The target is a bacterial toxin of the BrnT family. The antibody Fv is modelled against a site made up of the toxin's C-terminal helix and tail, together with a neighboring patch of strands, loops and a short helical stretch.

Target sequence: MNIEFDPKKAAGNLKKHGVPFDEAASCLLDPLALARDDPDAGGEVRLVLLGMSHAGRLLTVCYTLRDAETVRLISARKATKKEESYYAQGI

Starting Fv: VH: QVQLVQSGAEVKKPGASVKVSCKASGYTSTDFYIHWVRQAPGQGLEWMGRIDFEDGETKYAPRLQDRVTMTRDTSTSTVYMELSSLRSEDTAVYYCARFERLLGKDYWGQGTTVTVSS VL: DVVMTQSPLSLPVTLGQPASISCKSSQSLGITPVQNDLHWFQQRPGQSPRRLIYKASNRDSGVPDRFSGSGSGTDFTLKISRVEAEDVGVYYCMQYLPGQMTFGQGTRLEIK

Structure prediction before any mutation:
């Protein structure tokens, strides 16, 4: 699995949300992560992942798929309280 | 520690309603779902819906959404499933269940038998 | 709507021999990199159901390691490496996408 991102977006995300994209990428390896489509994304298929980072934080990661093996990160933030509950209790 | 205890068996006539209770105990947080699953005699499992215990939000199986209502009472730690306009095919054992992903555990009530007969 | 199809529906097995149950979904149950929203349940005679496997391959707490799950996309398998007498019962696969649970029709495991 290859991970890519725009360095300018990564820097902006770190400033705005306090989440480095390296940490966000670690959420993709969480075997308990949840993912779903984002139907409001317009023409580009955007996906939302809820996963535990290697730093022990639950994050919401927005991404796209460039192909079967490549994930492009768009944004990442800390999970909300409702998202924490959803992660713990499942679907 | 988590336990789900259901109300007792019910016998109903077609056209009536039934309300089954599921009392939860042993939890430390109100952030959980209670699911309802039924099983007709000799048949498989059918999901009916779920309720978020914290805020009362519900989601129902499309086949049943016109007849099922789920509610909760946080003061008694109890969830209710009400099924209206009963038919003979609603004869089943009704289970409440809670699933926890992080501990790899699930909890089921003991089941409530509802018999619908003339 | 997602349709879950199990095979076989009846599975007689000799004690100590392996058993294998197939579950096929009408739609893919994963979104890269997260896959396999497919779960397995056991119901012993006269008992409430019990989850064995979540997300295709993760055993629930207290489930013996002779149970294993595998598969992805639309094709999933539950295996019992050595069937024991206590394994008699009905096995269900289940999916929860999007926001609606669907069970397979069940596989009855019996000791022959």
């Amino acid at each position: 699995m290859n991970i890519e991102f725009d360095p300018k977006k990564a820097a902006g995300n770190l400033k705005k949300h306090g989440v480095p994209f390296d940490e966000a990428a670690s959420c993709l390896l969480d075997p308990l992560a949840l993912a779903r489509d984002d139907p409001d994304a317009g023409g580009e298929v955007r996906l939302v992942l809820l996963g535990m980072s290697h730093a022990g934080r639950l994050l919401t990661v927005c991404y796209t798929l460039r192909d079967a093996e490549t994930v492009r990160l768009i944004s990442a933030r800390k999970a909300t309280k409702k998202e924490e509950s959803y992660y713990a209790q499942g679907i | 520690q988590v336990q789900l205890v259901q109300s007792g068996a019910e016998v109903k006539k077609p056209g009536a309603s039934v309300k089954v209770s599921c009392k939860a105990s042993g939890y430390t947080s109100t952030d959980f779902y209670i699911h309802w699953v039924r099983q007709a005699p000799g048949q498989g499992l059918e999901w009916m819906g779920r309720i978020d215990f914290e805020d009362g939000e519900t989601k129902y199986a499309p086949r049943l959404q016109d007849r099922v209502t789920m509610t909760r009472d946080t003061s008694t730690s109890t969830v209710y499933m009400e099924l209206s306009s009963l038919r003979s095919e609603d004869t089943a054992v009704y289970y409440c269940a809670r699933f926890e992903r992080l501990l790899g555990k699930d909890y089921w009530g003991q089941g409530t038998t509802v018999t619908v007969s003339s | 709507d997602v349709v879950m199809t199990q095979s076989p529906l009846s599975l007689p097995v000799t004690l100590g021999q392996p058993a294998s149950i197939s579950c096929k979904s009408s739609q893919s149950l994963g979104i890269t990199p997260v896959q396999n929203d497919l779960h397995w349940f056991q119901q012993r005679p006269g008992q409430s159901p019990r989850r064995l496997i979540y997300k295709a391959s993760n055993r629930d707490s207290g489930v013996p390691d002779r149970f294993s799950g595998s598969g992805s996309g639309t094709d999933f398998t539950l295996k019992i490496s050595r069937v024991e007498a206590e394994d008699v019962g009905v096995y269900y696969c289940m999916q929860y996408l999007p926001g609606q649970m669907t069970f397979g029709q069940g596989t009855r495991l019996e000791i022959k």

HC and LC mark the antibody's heavy and light chains, each numbered sequentially rather than by an antibody scheme. At the start, the HC loops mainly face target K82 to I91, while the first LC loop reaches target L28, A35 and Y63. All structures and effects here come from computation, and none has been measured. Each round mutates the incumbent, the best design so far, and is compared with it.

Round 1 tries HC R101→S in CDR-H3. The arginine hydrogen-bonds to the backbone of target L32, Y87 and A88 and lies against L32, L34, Q89 and G90. The mutation is predicted to stabilize the complex and enters the incumbent. Serine keeps the backbone bond to target A88 and adds bonds to the Q89 backbone. Elsewhere, HC D31 gains a salt bridge to target K82, and LC I31 replaces LC T32 as the partner of target Y63. A small side chain may let the antibody settle more comfortably around the tail.

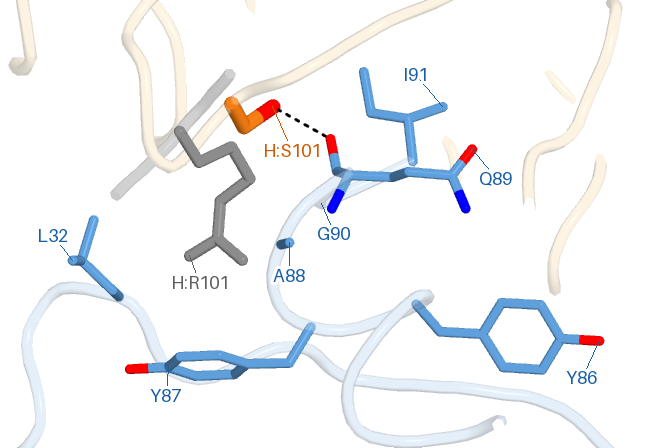
HC R101→S, with the old side chain gray, the new one orange, and target residues including L32, A88 and Q89 blue. Here and below, any dashes link polar atoms that lie close in one sampled model; the text goes by what most predictions agree on, which may be fewer bonds.

Round 2 makes HC Y33→I in CDR-H1, where tyrosine touches target Y86 and I91 and bonds through its backbone to Q89. The change is predicted to be harmless, and the incumbent stays. Isoleucine loses only the I91 contact, which appears dispensable at this position.

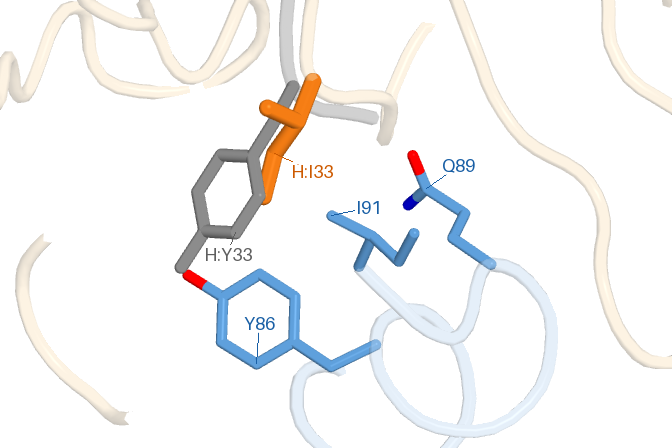
HC Y33→I beside target Y86, Q89 and I91.

In round 3, HC H35→L replaces a CDR-H1 histidine resting against target I91. It is computed to be neutral and is not kept. Leucine still reaches I91, and LC K55 loses a bond to the target L32 backbone at no evident cost.

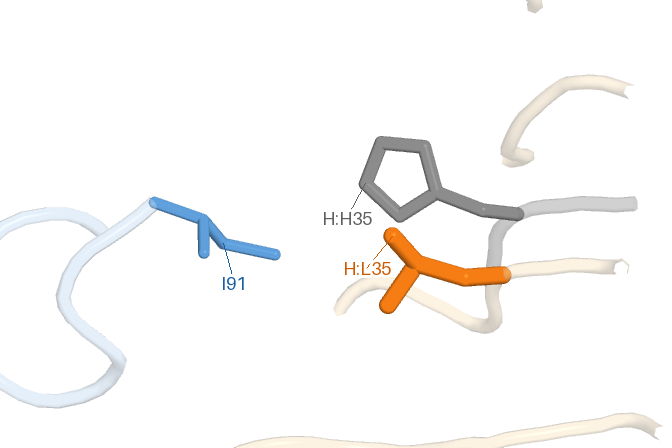
HC H35→L next to target I91.

Round 4 combines HC F32→H, HC F99→R and LC L97→M. HC F99, in CDR-H3, sits against target I91. HC F32 only grazes target S85 and Q89, as LC L97 does target A35 and R36. The variant is predicted to bind far worse, with no reliable placement on the toxin. Putting a charge beside the nonpolar I91 side chain is one possible cause, but the three effects cannot be separated.

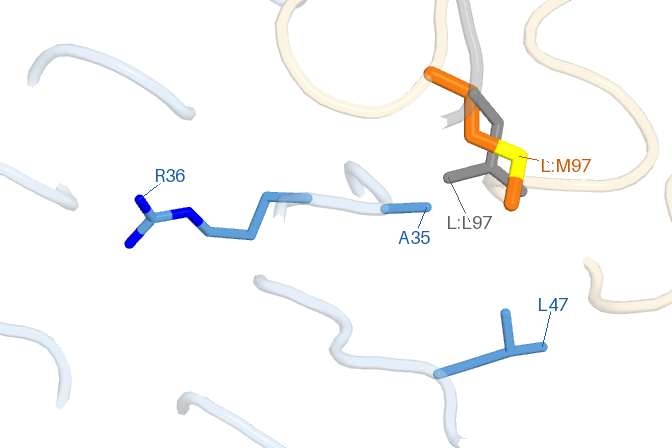
LC L97→M overlaid on the earlier pose, near target A35, R36 and L47.

Round 5 tests LC K55→Y in CDR-L2, where lysine hydrogen-bonds to the backbone of target L32 and A33. This is expected to hurt greatly. The modelled arrangement becomes uncertain, perhaps because a rigid ring cannot reach backbone carbonyls as lysine's flexible, amine-tipped chain does.

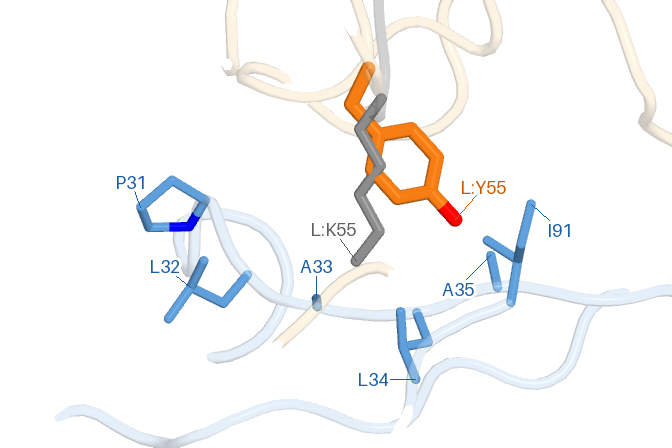
LC K55→Y with target P31 to A35 and I91.

Round 6 changes only the HC phenylalanine that meets target I91 from CDR-H3, F99→L. It is predicted to destabilize the complex severely, leaving no trustworthy contacts to inspect. Since leucine is also hydrophobic, the ring's size or flat shape probably matters.

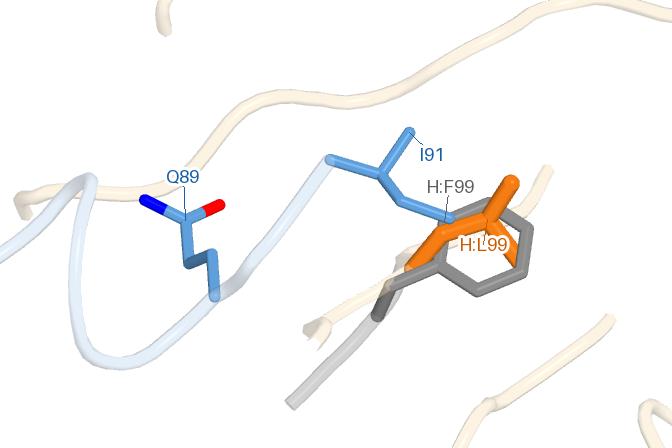
HC F99→L overlaid on the earlier pose, beside target Q89 and I91.

Round 7 applies HC Y33→F to the tyrosine contacting target Y86, Q89 and I91. The variant is predicted to bind about as well, so the incumbent stands. Phenylalanine preserves those contacts, suggesting that the hydroxyl contributes little.

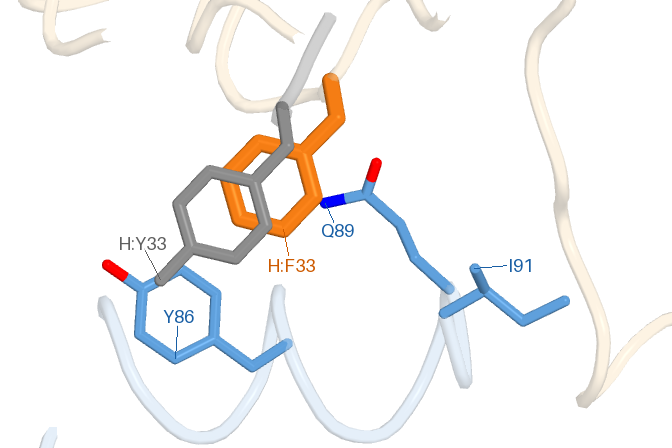
HC Y33→F among target Y86, Q89 and I91.

Round 8 joins HC F99→T, LC G30→F and LC K55→D. The original residues respectively touch target I91, brush L65, and bond to the L32 and A33 backbone. The set is computed to be highly unfavorable, and no dependable structure emerges. It removes two residues that already look sensitive, and aspartate cannot donate lysine's hydrogen bonds, so little can be learned about LC position 30.

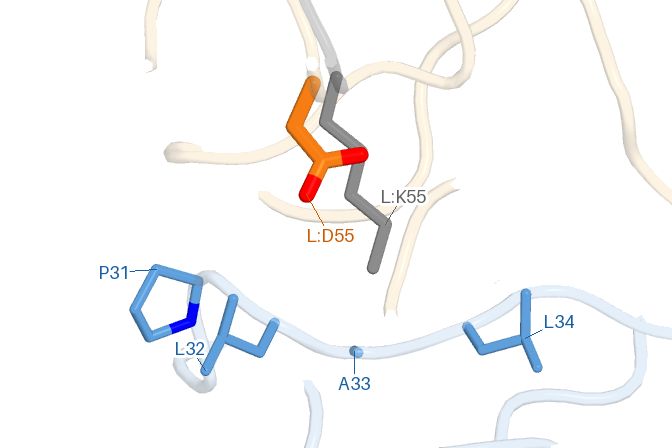
LC K55→D overlaid on the earlier pose, along target P31 to L34.

Round 9 brings HC F99→P, LC Y54→F and LC M94→L. HC F99 contacts target I91, which LC M94 just skims, while the framework residue LC Y54 leans on target L32. The combination is predicted to be very harmful, and its docking is unresolved. Proline both removes the ring and constrains CDR-H3, making it a plausible but unproven cause.

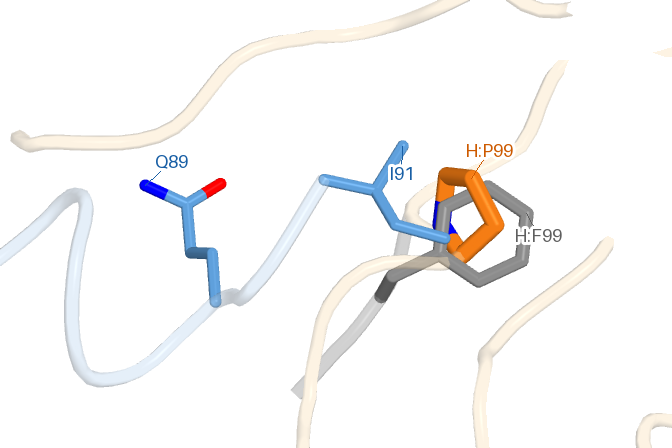
HC F99→P overlaid on the earlier pose, near target Q89 and I91.

Round 10 introduces LC I31→D, Q35→Y and Y96→W. In CDR-L1, I31 contacts target A35 and Y63, while Q35 bonds to the target D30 backbone and touches P31. In CDR-L3, Y96 lies against target I91. Together they are expected to hurt badly. Without a credible model of the complex, added charge and added bulk both remain possible explanations.

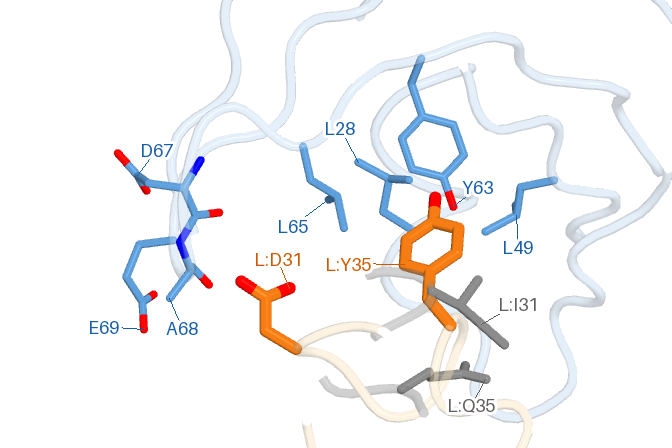
LC Q35→Y and I31→D overlaid on the earlier pose, with target residues including L28, Y63 and L65.

Round 11 makes HC Y33→L, E54→W and E100→Q. HC Y33 contacts target Y86, Q89 and I91, HC E54 in CDR-H2 forms a salt bridge with target K82, and HC E100 grazes target A88 and Q89. The variant is predicted to bind worse. Leucine lets go of I91, tryptophan finds no stable partner, and glutamine remains peripheral. Target K82 loses its bridges to both HC E54 and HC D31, which may explain the decline.

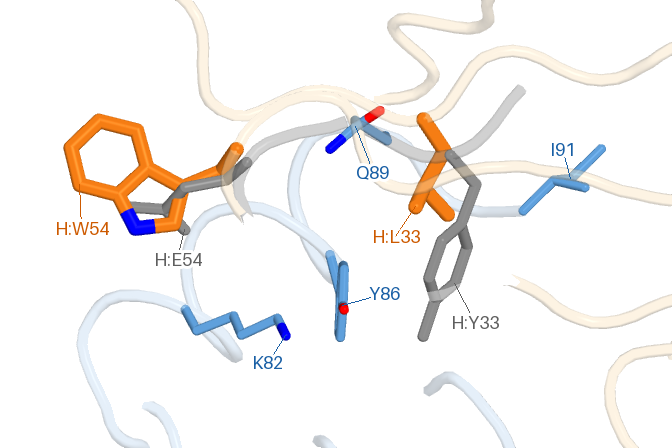
HC Y33→L and E54→W with target K82, Y86, Q89 and I91.

In round 12, LC Y96→F removes the hydroxyl from a ring touching target I91. This is predicted to be harmless but is not adopted. The contact survives, so the ring probably does the work.

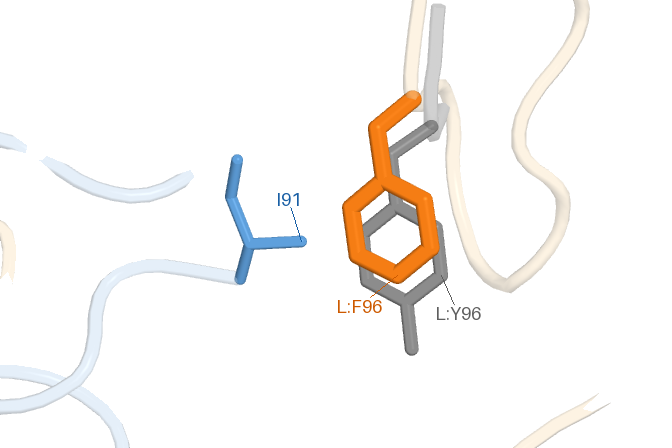
LC Y96→F beside target I91.

Round 13 tries LC Y54→I, replacing the tyrosine against target L32. It is computed to be neutral, leaving the incumbent in place. Isoleucine makes no lasting target contact, and LC M101 takes over from HC H35 at target I91. The ring's contact with L32 seems optional.

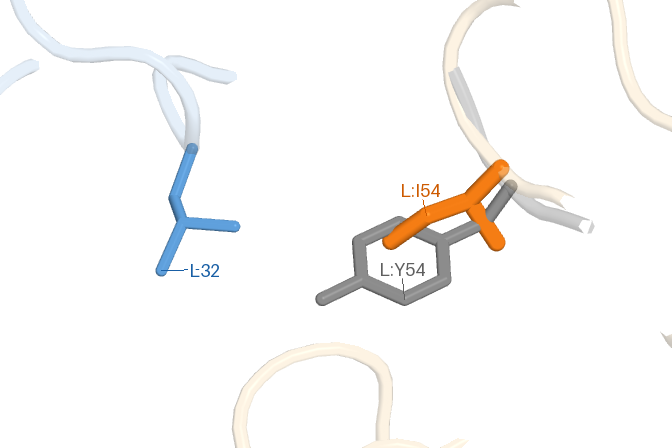
LC Y54→I near target L32.

Round 14 combines HC E100→N, LC Q35→F and LC Y96→A. The glutamate skims target A88 and Q89, the glutamine engages D30 and P31, and the tyrosine meets I91. The trio is predicted to destabilize the complex greatly, and its geometry cannot be assigned with confidence. Losing a hydrogen-bonding amide, a ring beside I91, or both could be responsible.

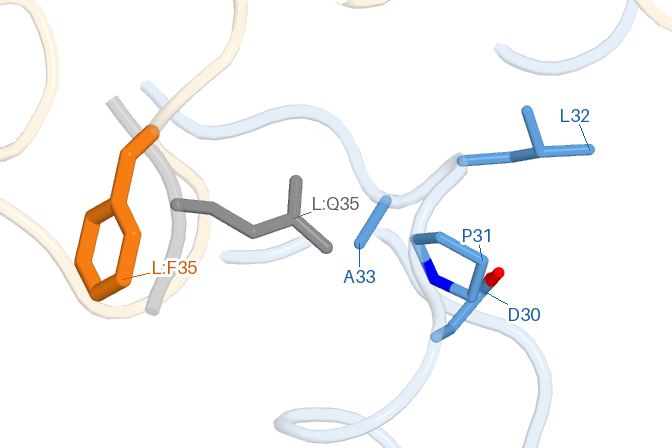
LC Q35→F alongside target D30 to A33.

Round 15 combines HC D31→N, HC Y33→I and LC P98→N. The aspartate bridges to target K82 and contacts S85 and Q89, the tyrosine meets Y86, Q89 and I91, and the CDR-L3 proline rests on target P39. The set is computed to be favorable, and all three enter the incumbent. HC N31 gives up the salt bridge and hydrogen-bonds to target S85, HC I33 retains target Y86 and Q89, and LC N98 only brushes target D37. HC Y33→I was neutral alone, so the gain presumably involves the other mutations or their combination, though the contacts do not clearly explain it.

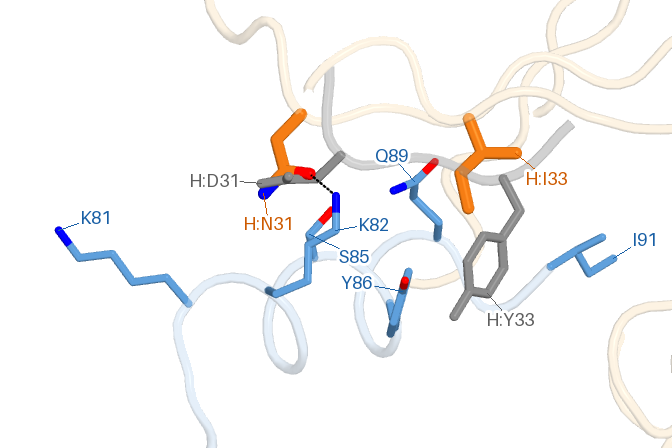
HC D31→N and Y33→I with target residues including K82, S85, Y86 and Q89.

Round 16 tests LC K55→V, where lysine now bonds to the target A33 backbone. It is predicted to be harmful and is set aside. Valine merely grazes target P31. As with tyrosine and aspartate here, the likely problem is the absence of a long, flexible hydrogen-bond donor.

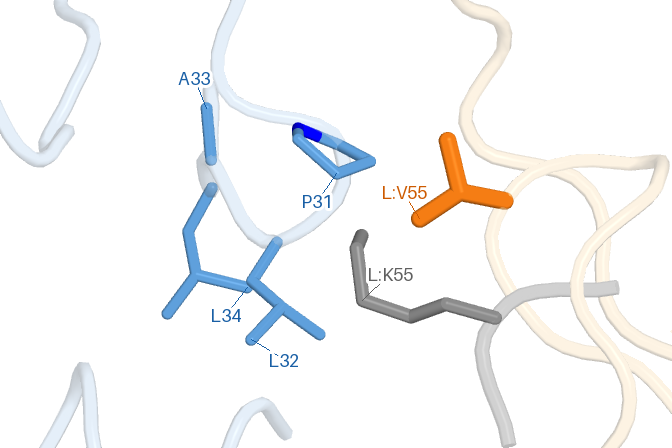
LC K55→V facing target P31 to L34.

Round 17 makes LC G30→R in CDR-L1, where glycine has no consistent target contact. The mutation is expected to help and is kept. Arginine lies against target L65 and A68, suggesting that its long side chain supplies packing that glycine cannot.

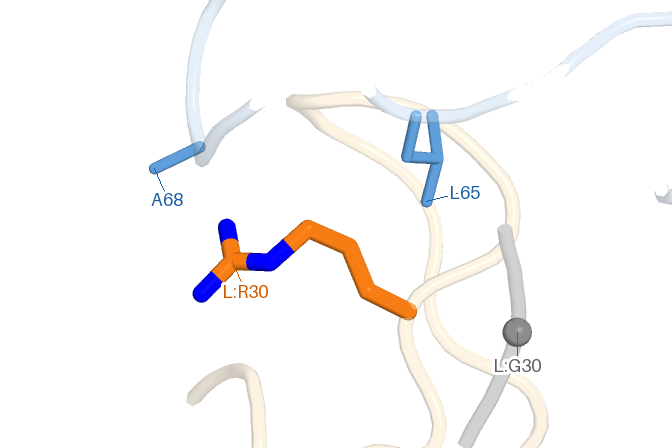
LC G30→R near target L65 and A68, with the old binder overlaid on the new pose.

The best design overall carries HC D31→N, Y33→I and R101→S with LC G30→R and P98→N. It is predicted to bind far better than the start, with moderate confidence in the modelled interface.

Final Fv: VH: QVQLVQSGAEVKKPGASVKVSCKASGYTSTNFIIHWVRQAPGQGLEWMGRIDFEDGETKYAPRLQDRVTMTRDTSTSTVYMELSSLRSEDTAVYYCARFESLLGKDYWGQGTTVTVSS VL: DVVMTQSPLSLPVTLGQPASISCKSSQSLRITPVQNDLHWFQQRPGQSPRRLIYKASNRDSGVPDRFSGSGSGTDFTLKISRVEAEDVGVYYCMQYLNGQMTFGQGTRLEIK

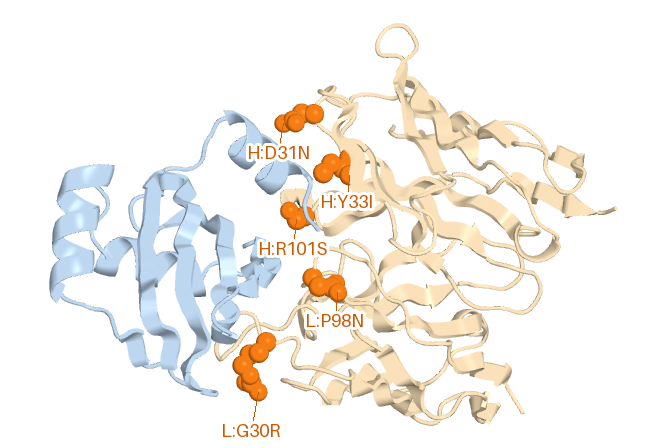
The whole final complex, with the target pale blue, the binder pale orange and side chains that differ from the start as orange spheres.

The predictions favor aromatic rings around target I91: phenylalanine at HC 99 and either tyrosine or phenylalanine at LC 96. They prefer a small serine to arginine at HC 101, beside the target backbone near Y87. Along the C-terminal helix, acidic HC D52, D55 and E57 pair with target K82 in the final model, though none was varied, while HC N31 bonds to target S85 and HC I33 covers target Y86.

On the neighboring patch, the models favor hydrogen-bond donors for the exposed backbone from target L28 to A33, most clearly LC K55 and more tentatively LC Q35. LC R30 adds packing on target L65 and A68. HC 33, HC 35 and LC 54 tolerate the single hydrophobic replacements tried. The predictions argue against replacing HC F99 or LC K55 and, on evidence from combined mutations only, against stripping the ring from LC 96, putting an aromatic at LC 35, or trading the acidic HC E54 for a bulky ring.